Stepwise mutation of a minibinder against an archaeal tRNA methyltransferase

The target is tRNA (pseudouridine(54)-N(1))-methyltransferase from a Thermoprotei archaeon. Its site consists of several helices and their adjoining loops, which present hydrophobic side chains, exposed backbone and charged groups.

Target sequence: MKRELLFILQFDYELQRISLRKYYEVRLDVLARCIIASFSRTLNDSVTTVTIVDKNKRCLVINEGELEPHDLEDELRVAKRICELVRNKQFFSLGEVLERIIKRGNYALLILDEGGIPILEVLDALSKNYRLAIFIGGYKGFSEDIMEEIGKAMRPQVISLGRIPYLSSMCILILKYILTRGPTCLVN

Starting binder, 64 residues: MDDMEKVILEIGEYLIEQAKKNGLDLADAEVVVEDEIVDGERIRSIYVRSPRKELLLEGRILNR

Computed backbone of the complex, before any changes:
């Protein structure tokens, strides 16, 4: 049975105003790389969903299969697809997304932060959950208003991948591997 | 080597193996872990490197 992974990614711009003309200015390149990592064809041992939470706490939900494999090979193609999805899909509030997580149940709820508990120390406990929701902030972490809303709705466990930060897309790859395949180099 | 670095190297080796199964020629490929300073922050970067190409950890070849 495949585990379900939900990556909740902060985007520090208003999604409904993005354009390819501002690709690097609004860091669509970072977002595109995170989407590629989330839907990796080589790390496909999970059912993966991505929720992008923008500056105004509006959420775009991207389910596995909504991006073609051809598009996932190129950052600009993914960015173009994200712009198309923004125009064509319904947005949700952060509150609606959080309520959906609670209602569906059986989630381990994680916030990725350098000051959290090292994930390798809690891996066995996390193995008891079929579903994981992982909140990943931007370069400087989650905004205060997003964090307040999460805290009112739920109490995620704060976890760390160590003291040296990785690019967000790298964090996603690391998380996908250890949460679905598990490290073999540390077992025995 | 700390435990997380061991895990990262394992991930890189797995991605190399998967890329080879999908027909990519990655002769003598290795996983490289580097620390660099970006805008005053120390950031760890991970590459799959071969004599012919550099790859991101995810195993996708960037056309550069």
């Amino acid at each position: 049975m495949k585990r379900e992974l939900l990556f909740i990614l902060q985007f520090d711009y208003e999604l409904q105003r993005i354009s390819l003309r501002k690709y690097y200015e609004v860091r669509l390149d970072v977002l595109a790389r995170c989407i590629i990592a989330s839907f990796s064809r080589t790390l496909n041992d999970s059912v993966t969903t991505v929720t992008i939470v923008d500056k105004n706490k509006r959420c775009l939900v991207i389910n596995e299969g909504e991006l073609e494999p051809h598009d996932l090979e190129d950052e600009l193609r993914v960015a173009k697809r994200i712009c198309e999805l923004v125009r064509n899909k319904q947005f949700f509030s952060l509150g609606e997304v959080l309520e959906r997580i609670i209602k569906r149940g059986n989630y381990a709820l994680l916030i990725l932060d350098e000051g959290g508990i090292p994930i390798l120390e809690v891996l066995d406990a996390l193995s008891k959950n079929y579903r994981l929701a992982i909140f990943i902030g931007g370069y400087k972490g989650f905004s205060e208003d997003i964090m307040e809303e999460i805290g009112k709705a739920m109490r995620p466990q704060v976890i760390s991948l160590g003291r040296i930060p990785y690019l967000s897309s790298m964090c996603i790859l690391i998380l996908k591997y250890i949460l679905t395949r598990g490290p073999t180099c540390l077992v025995n | 080597m700390d435990d997380m670095e061991k895990v990262i190297l394992e991930i890189g080796e797995y991605l190399i193996e998967q890329a080879k199964k999908n027909g990519l020629d990655l002769a003598d490929a290795e996983v490289v872990v580097e620390d660099e300073i970006v805008d005053g922050e120390r950031i760890r970067s991970i590459y799959v490197r071969s004599p012919r190409k550099e790859l991101l950890l995810e195993g996708r070849i960037l056309n550069r």

All structures and binding outcomes here are computed, and none has been measured. In the starting model, binder helix 1 lies along target I174, Y177 and P183 to L186, while strand 2 runs beside target I164 to L167. Each step is made on, and compared with, the working design, meaning the best design so far.

(1) Given E10G+E58Y, the model expects diminished binding. Beforehand, binder E10 in helix 1 hydrogen-bonds to target Y177 and T184 and to the backbone of T184 and C185, while binder loop residue E58 rests against target L173. The mutant cannot be placed reliably, so its contacts are unknown. Glycine cannot supply those side-chain bonds and tends to destabilize helices, but E58Y may also contribute. Neither is kept.

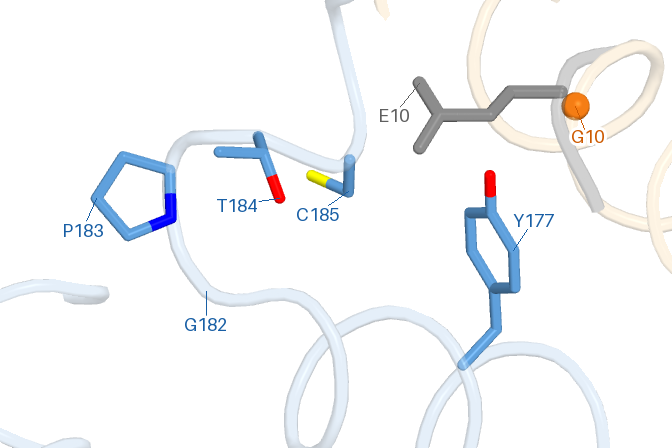
E10G beside target Y177, G182, P183, T184 and C185, with the old side chain gray, the new one orange and target residues blue. Here and below, any dashes link polar atoms that lie close in one sampled model; the text follows the consensus of the predictions, so the two can differ.

(2) Introducing I11W into the binder lowers its predicted affinity. From helix 1, I11 sits against target I174 and Y177. Tryptophan retains these and also reaches target L43, M170 and L173, while binder L57 loses contact with target M170. The large ring may crowd its neighbors, so that touching more of the target brings no better fit. I11 stays.

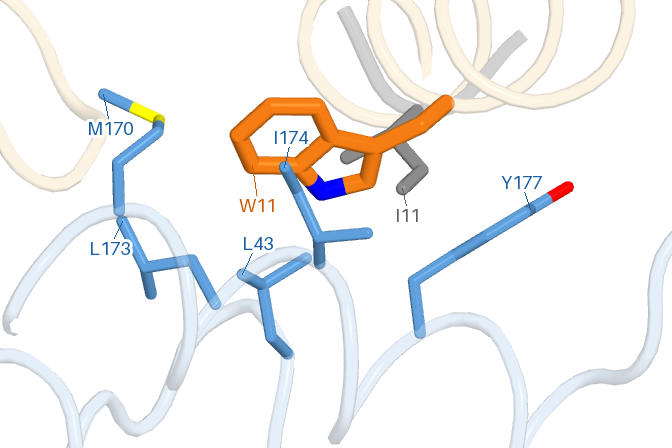
I11W with target L43, M170, L173, I174 and Y177.

(3) Our calculations indicate that I8R strongly disfavors complex formation. Binder I8, also in helix 1, lies against target Y166 and I174, and the mutant yields no dependable bound structure. A long, charged side chain is probably costly to bury against this largely nonpolar patch. The mutation is dropped.

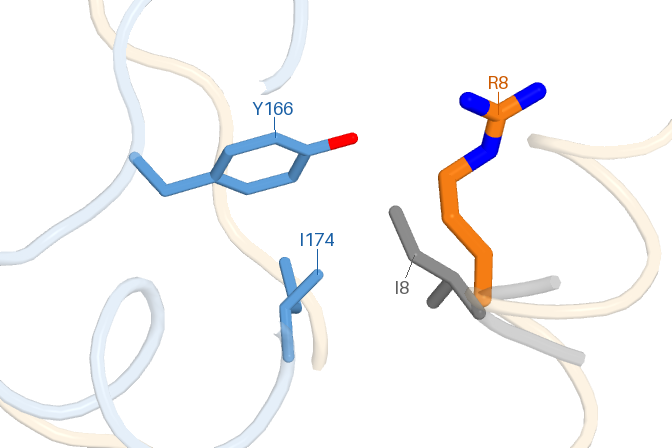
I8R with target Y166 and I174.

(4) Given R60K, the model expects essentially unaltered binding. Binder R60 in strand 4 hydrogen-bonds to the backbone of target E73, whereas lysine finds no lasting partner. That bond therefore appears to contribute little at this stage. The working design retains R60.

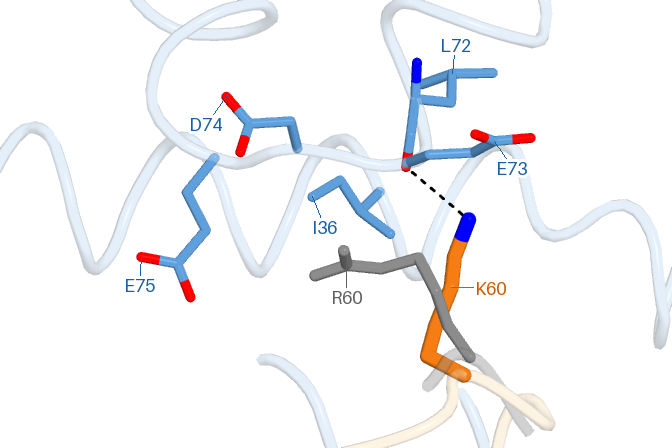
R60K with target I36, L72, E73, D74 and E75.

(5) Introducing E58D raises the binder's predicted affinity. The glutamate lies against target L173, while the shorter aspartate forms a salt bridge with target R33, hydrogen-bonds to S169 and touches S169 and M170. The same charge seems better positioned on a shorter side chain, outweighing losses elsewhere, including the bond from binder R60 to target E73. E58D enters the working design.

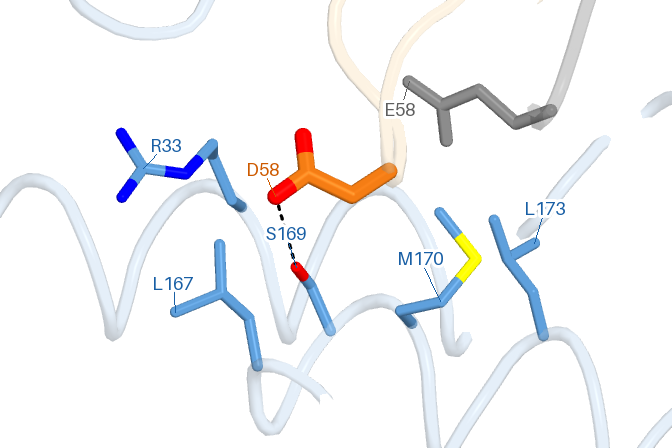
E58D with target R33, L167, S169, M170 and L173, the old binder superimposed on the new pose.

(6) The calculations indicate that I43G+R44T favors complex formation. In binder strand 2, I43 rests on target Y166 and L167, which glycine only grazes. Like the arginine, T44 contacts target I164 and Y166 and pairs with the backbone of P165, but the pairing now extends to L167. Binder V38 also gains packing and a backbone hydrogen bond with target R33, although binder D58 loses its bond to target S169. Smaller side chains may let the strand settle closer, but neither mutation can be credited alone. Both are carried forward.

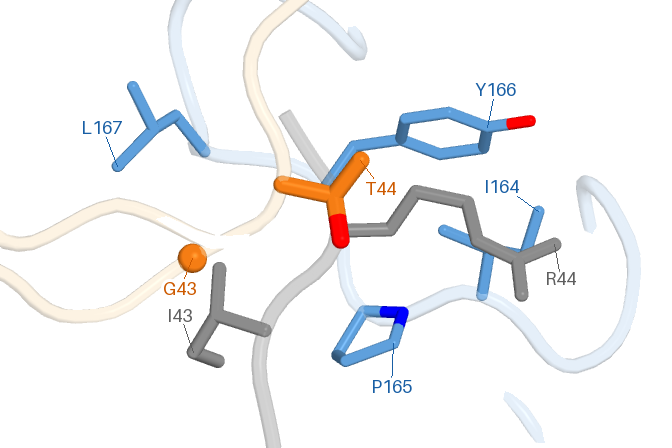
I43G+R44T with target I164, P165, Y166 and L167.

(7) With I8P+L57M, the model expects about the same binding. Binder I8 contacts target I174, whereas proline only brushes Y166, and binder V7 loses target L120 and I178. At binder loop position 57, methionine keeps leucine's contacts with target M170 and L173 and adds L43. Gains may offset losses, or position 8 may tolerate reduced packing better than it tolerates arginine. Neither is adopted.

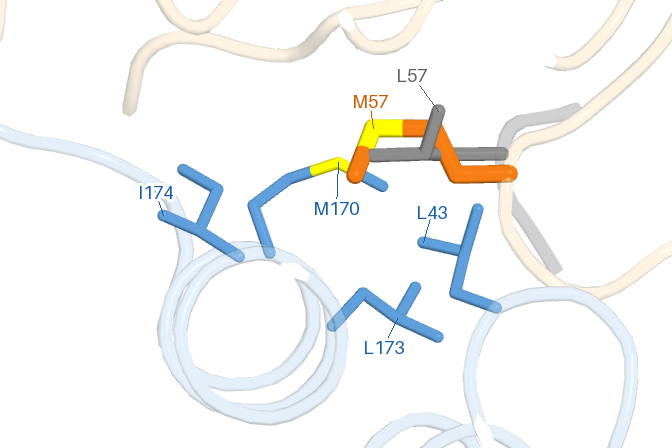
L57M with target L43, M170, L173 and I174.

(8) Introducing D3E+T44R lowers the computed affinity. Either acid at binder position 3, in helix 1, touches target L186, and the restored R44 keeps threonine's contacts, including backbone pairing with target P165 and L167. The extended pairing thus does not require threonine. Elsewhere, binder M4 loses target L161 and binder E41 gains a hydrogen bond to target S168. These small shifts do not explain the decline. The pair is discarded.

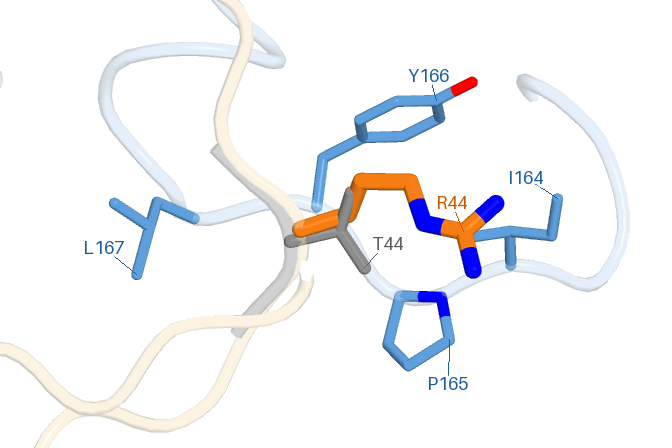
T44R with target I164, P165, Y166 and L167.

(9) Our calculations indicate that E41K+T44R strongly disfavors the complex. In the working design, E41 of strand 2 forms a salt bridge with target R33, hydrogen-bonds to the backbone of S168 and lies against V30 and L167. Lysine holds none of these, and binder V38 and D39 lose contacts with target R33 and Y24, respectively. R44 again preserves threonine's contacts. Since T44R accompanies a smaller decline in step 8, charge reversal beside target R33 is the likelier main cause. Neither is kept.

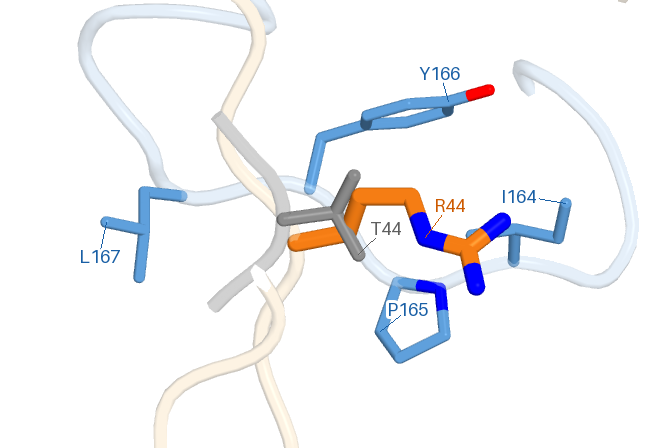
T44R beside target residues I164 to L167.

(10) Given E41L+D58S, the model expects greatly diminished binding. Leucine exchanges the contacts of binder E41, including its salt bridge, for contact with target Y139. Binder D58, which by now rests on target I36 and L173, becomes a serine with no persistent contact, and binder V38 again leaves target R33. This is consistent with a need for an acid at position 41, although D58S may share responsibility. Both are dropped.

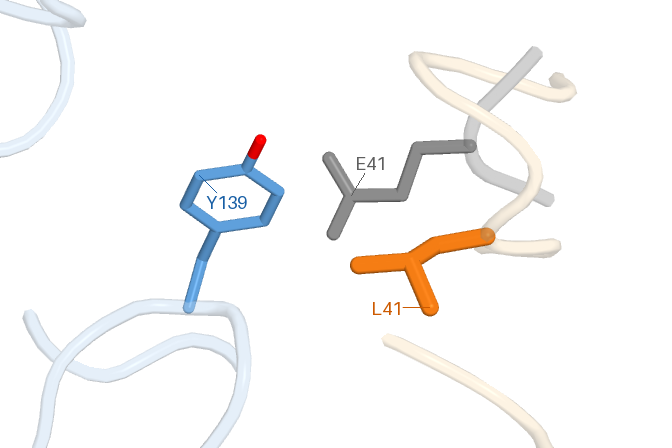
E41L with target Y139, the old binder superimposed on the new pose.

(11) Introducing G59R lowers the predicted affinity. Binder G59 in strand 4 just skims target T42, and arginine finds no stable partner. Its neighbors also lose contacts, L57 with target M170 and L173, and D58 with target I36. A bulky residue here may disturb the seating of the preceding loop. G59 stays.

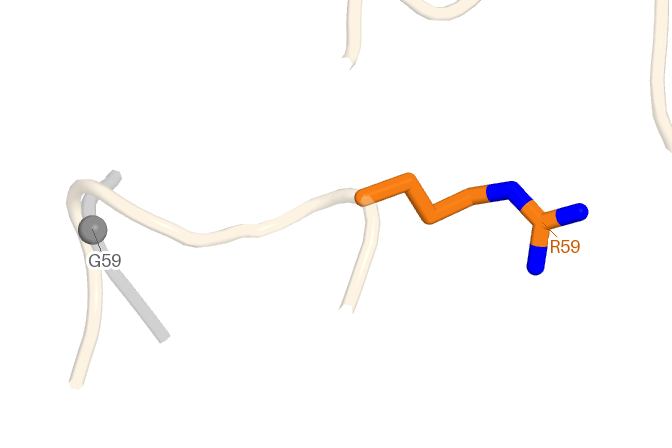
G59R, with the old binder superimposed on the new pose and no target residue near enough to draw.

(12) The calculations indicate that K6I+R42H favors complex formation. In binder helix 1, K6 touches target C185 and L186, and isoleucine retains only C185. Binder position 42 in strand 2 scarcely reaches target L167 with either side chain. The new contacts arise elsewhere: binder I11 and L57 both meet target L43, and binder Y14 hydrogen-bonds to target R181, while binder R60 leaves target I36. The benefit may be indirect and cannot be assigned to either mutation. Both join the working design.

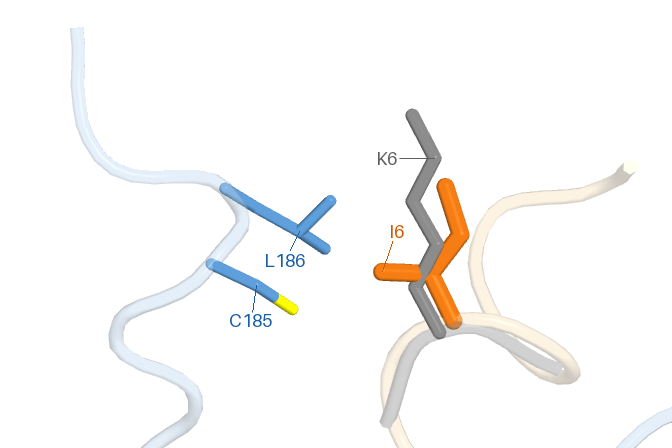
K6I with target C185 and L186.

(13) Given I11V+D39N, the model expects much weaker binding. Binder I11 spans target L43, I174 and Y177, but valine reaches only Y177. In a binder loop, D39N removes a negative charge close to target D29 while preserving contact with target Y24 and a backbone hydrogen bond to R27. That change looks benign, which suggests that the lost packing is responsible, though this pair alone cannot establish it. Neither is retained.

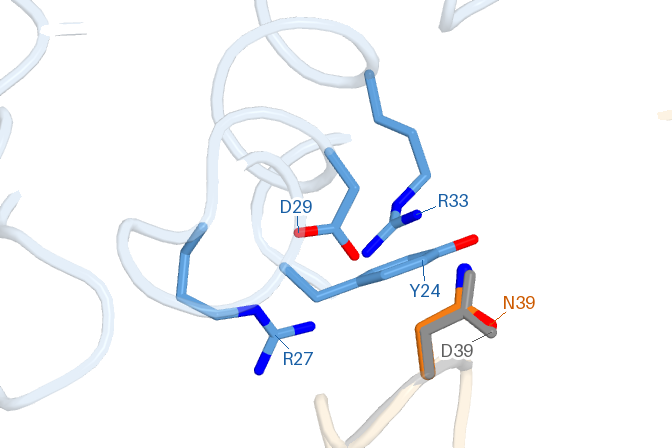
D39N with target Y24, R27, D29 and R33.

(14) Introducing I11V alone sharply lowers the predicted affinity. Valine again keeps target Y177 but loses L43 and I174, and the bond from binder Y14 to target R181 disappears. Removing a single methylene group thus suffices for a large computed loss. Together with step 2, this suggests a space that isoleucine fits, valine underfills and tryptophan overfills. I11 stays.

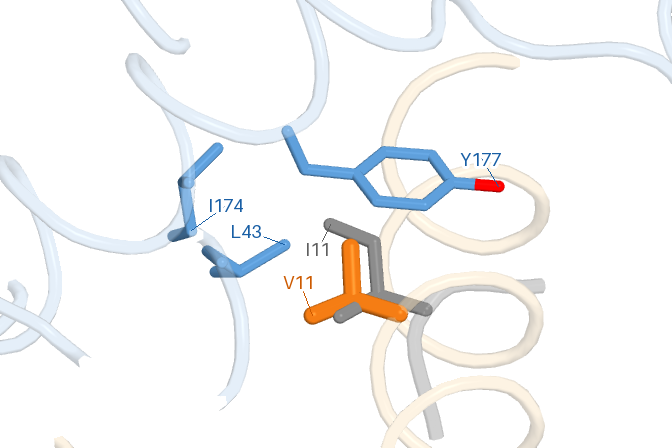
I11V with target L43, I174 and Y177.

(15) Our calculations indicate that I11V+S45R strongly disfavors complex formation. Valine once more touches only target Y177. In binder strand 2, S45 lightly brushes target L167 and M170, whereas arginine lies against L167, and binder D58 loses its contacts with target I36 and S40. S45R does not compensate for the valine, and its own effect is unresolved. The working design is unchanged.

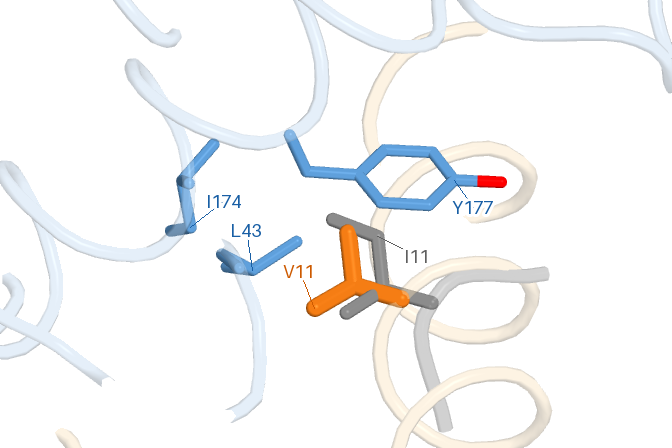
I11V beside target L43, I174 and Y177.

The best design overall comes from step 12 and carries K6I+R42H+I43G+R44T+E58D. It is predicted to bind far better than the starting binder, and its interface is modelled with confidence.

Final sequence: MDDMEIVILEIGEYLIEQAKKNGLDLADAEVVVEDEIVDGEHGTSIYVRSPRKELLLDGRILNR

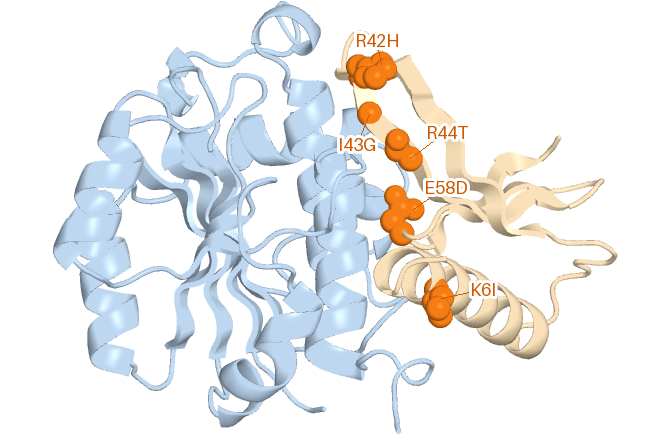
The final complex, with the target pale blue, the binder pale orange and side chains that differ from the start as orange spheres.

The predictions favor a helix whose nonpolar face, binder M4, V7, I8 and I11, covers target L43, L120, I174, Y177 and I178, with isoleucine the best residue tried at position 11. Beside this face, binder E10 supplies a carboxylate for target Y177, T184 and C185, and binder Y14 offers an aromatic ring and a hydrogen bond to target R181. Along strand 2, they favor backbone pairing with target P165 and L167, small residues at 43 and 44 in combination, and an acid at 41 facing target R33. Hydrophobic binder I46 and L57 cover target M170, with aspartate preferred to glutamate at 58 and glycine to arginine at 59. The models argue against arginine at 8 or 59 and valine or tryptophan at 11, and, on the evidence of paired mutations only, against giving up the acids at 10 and 41.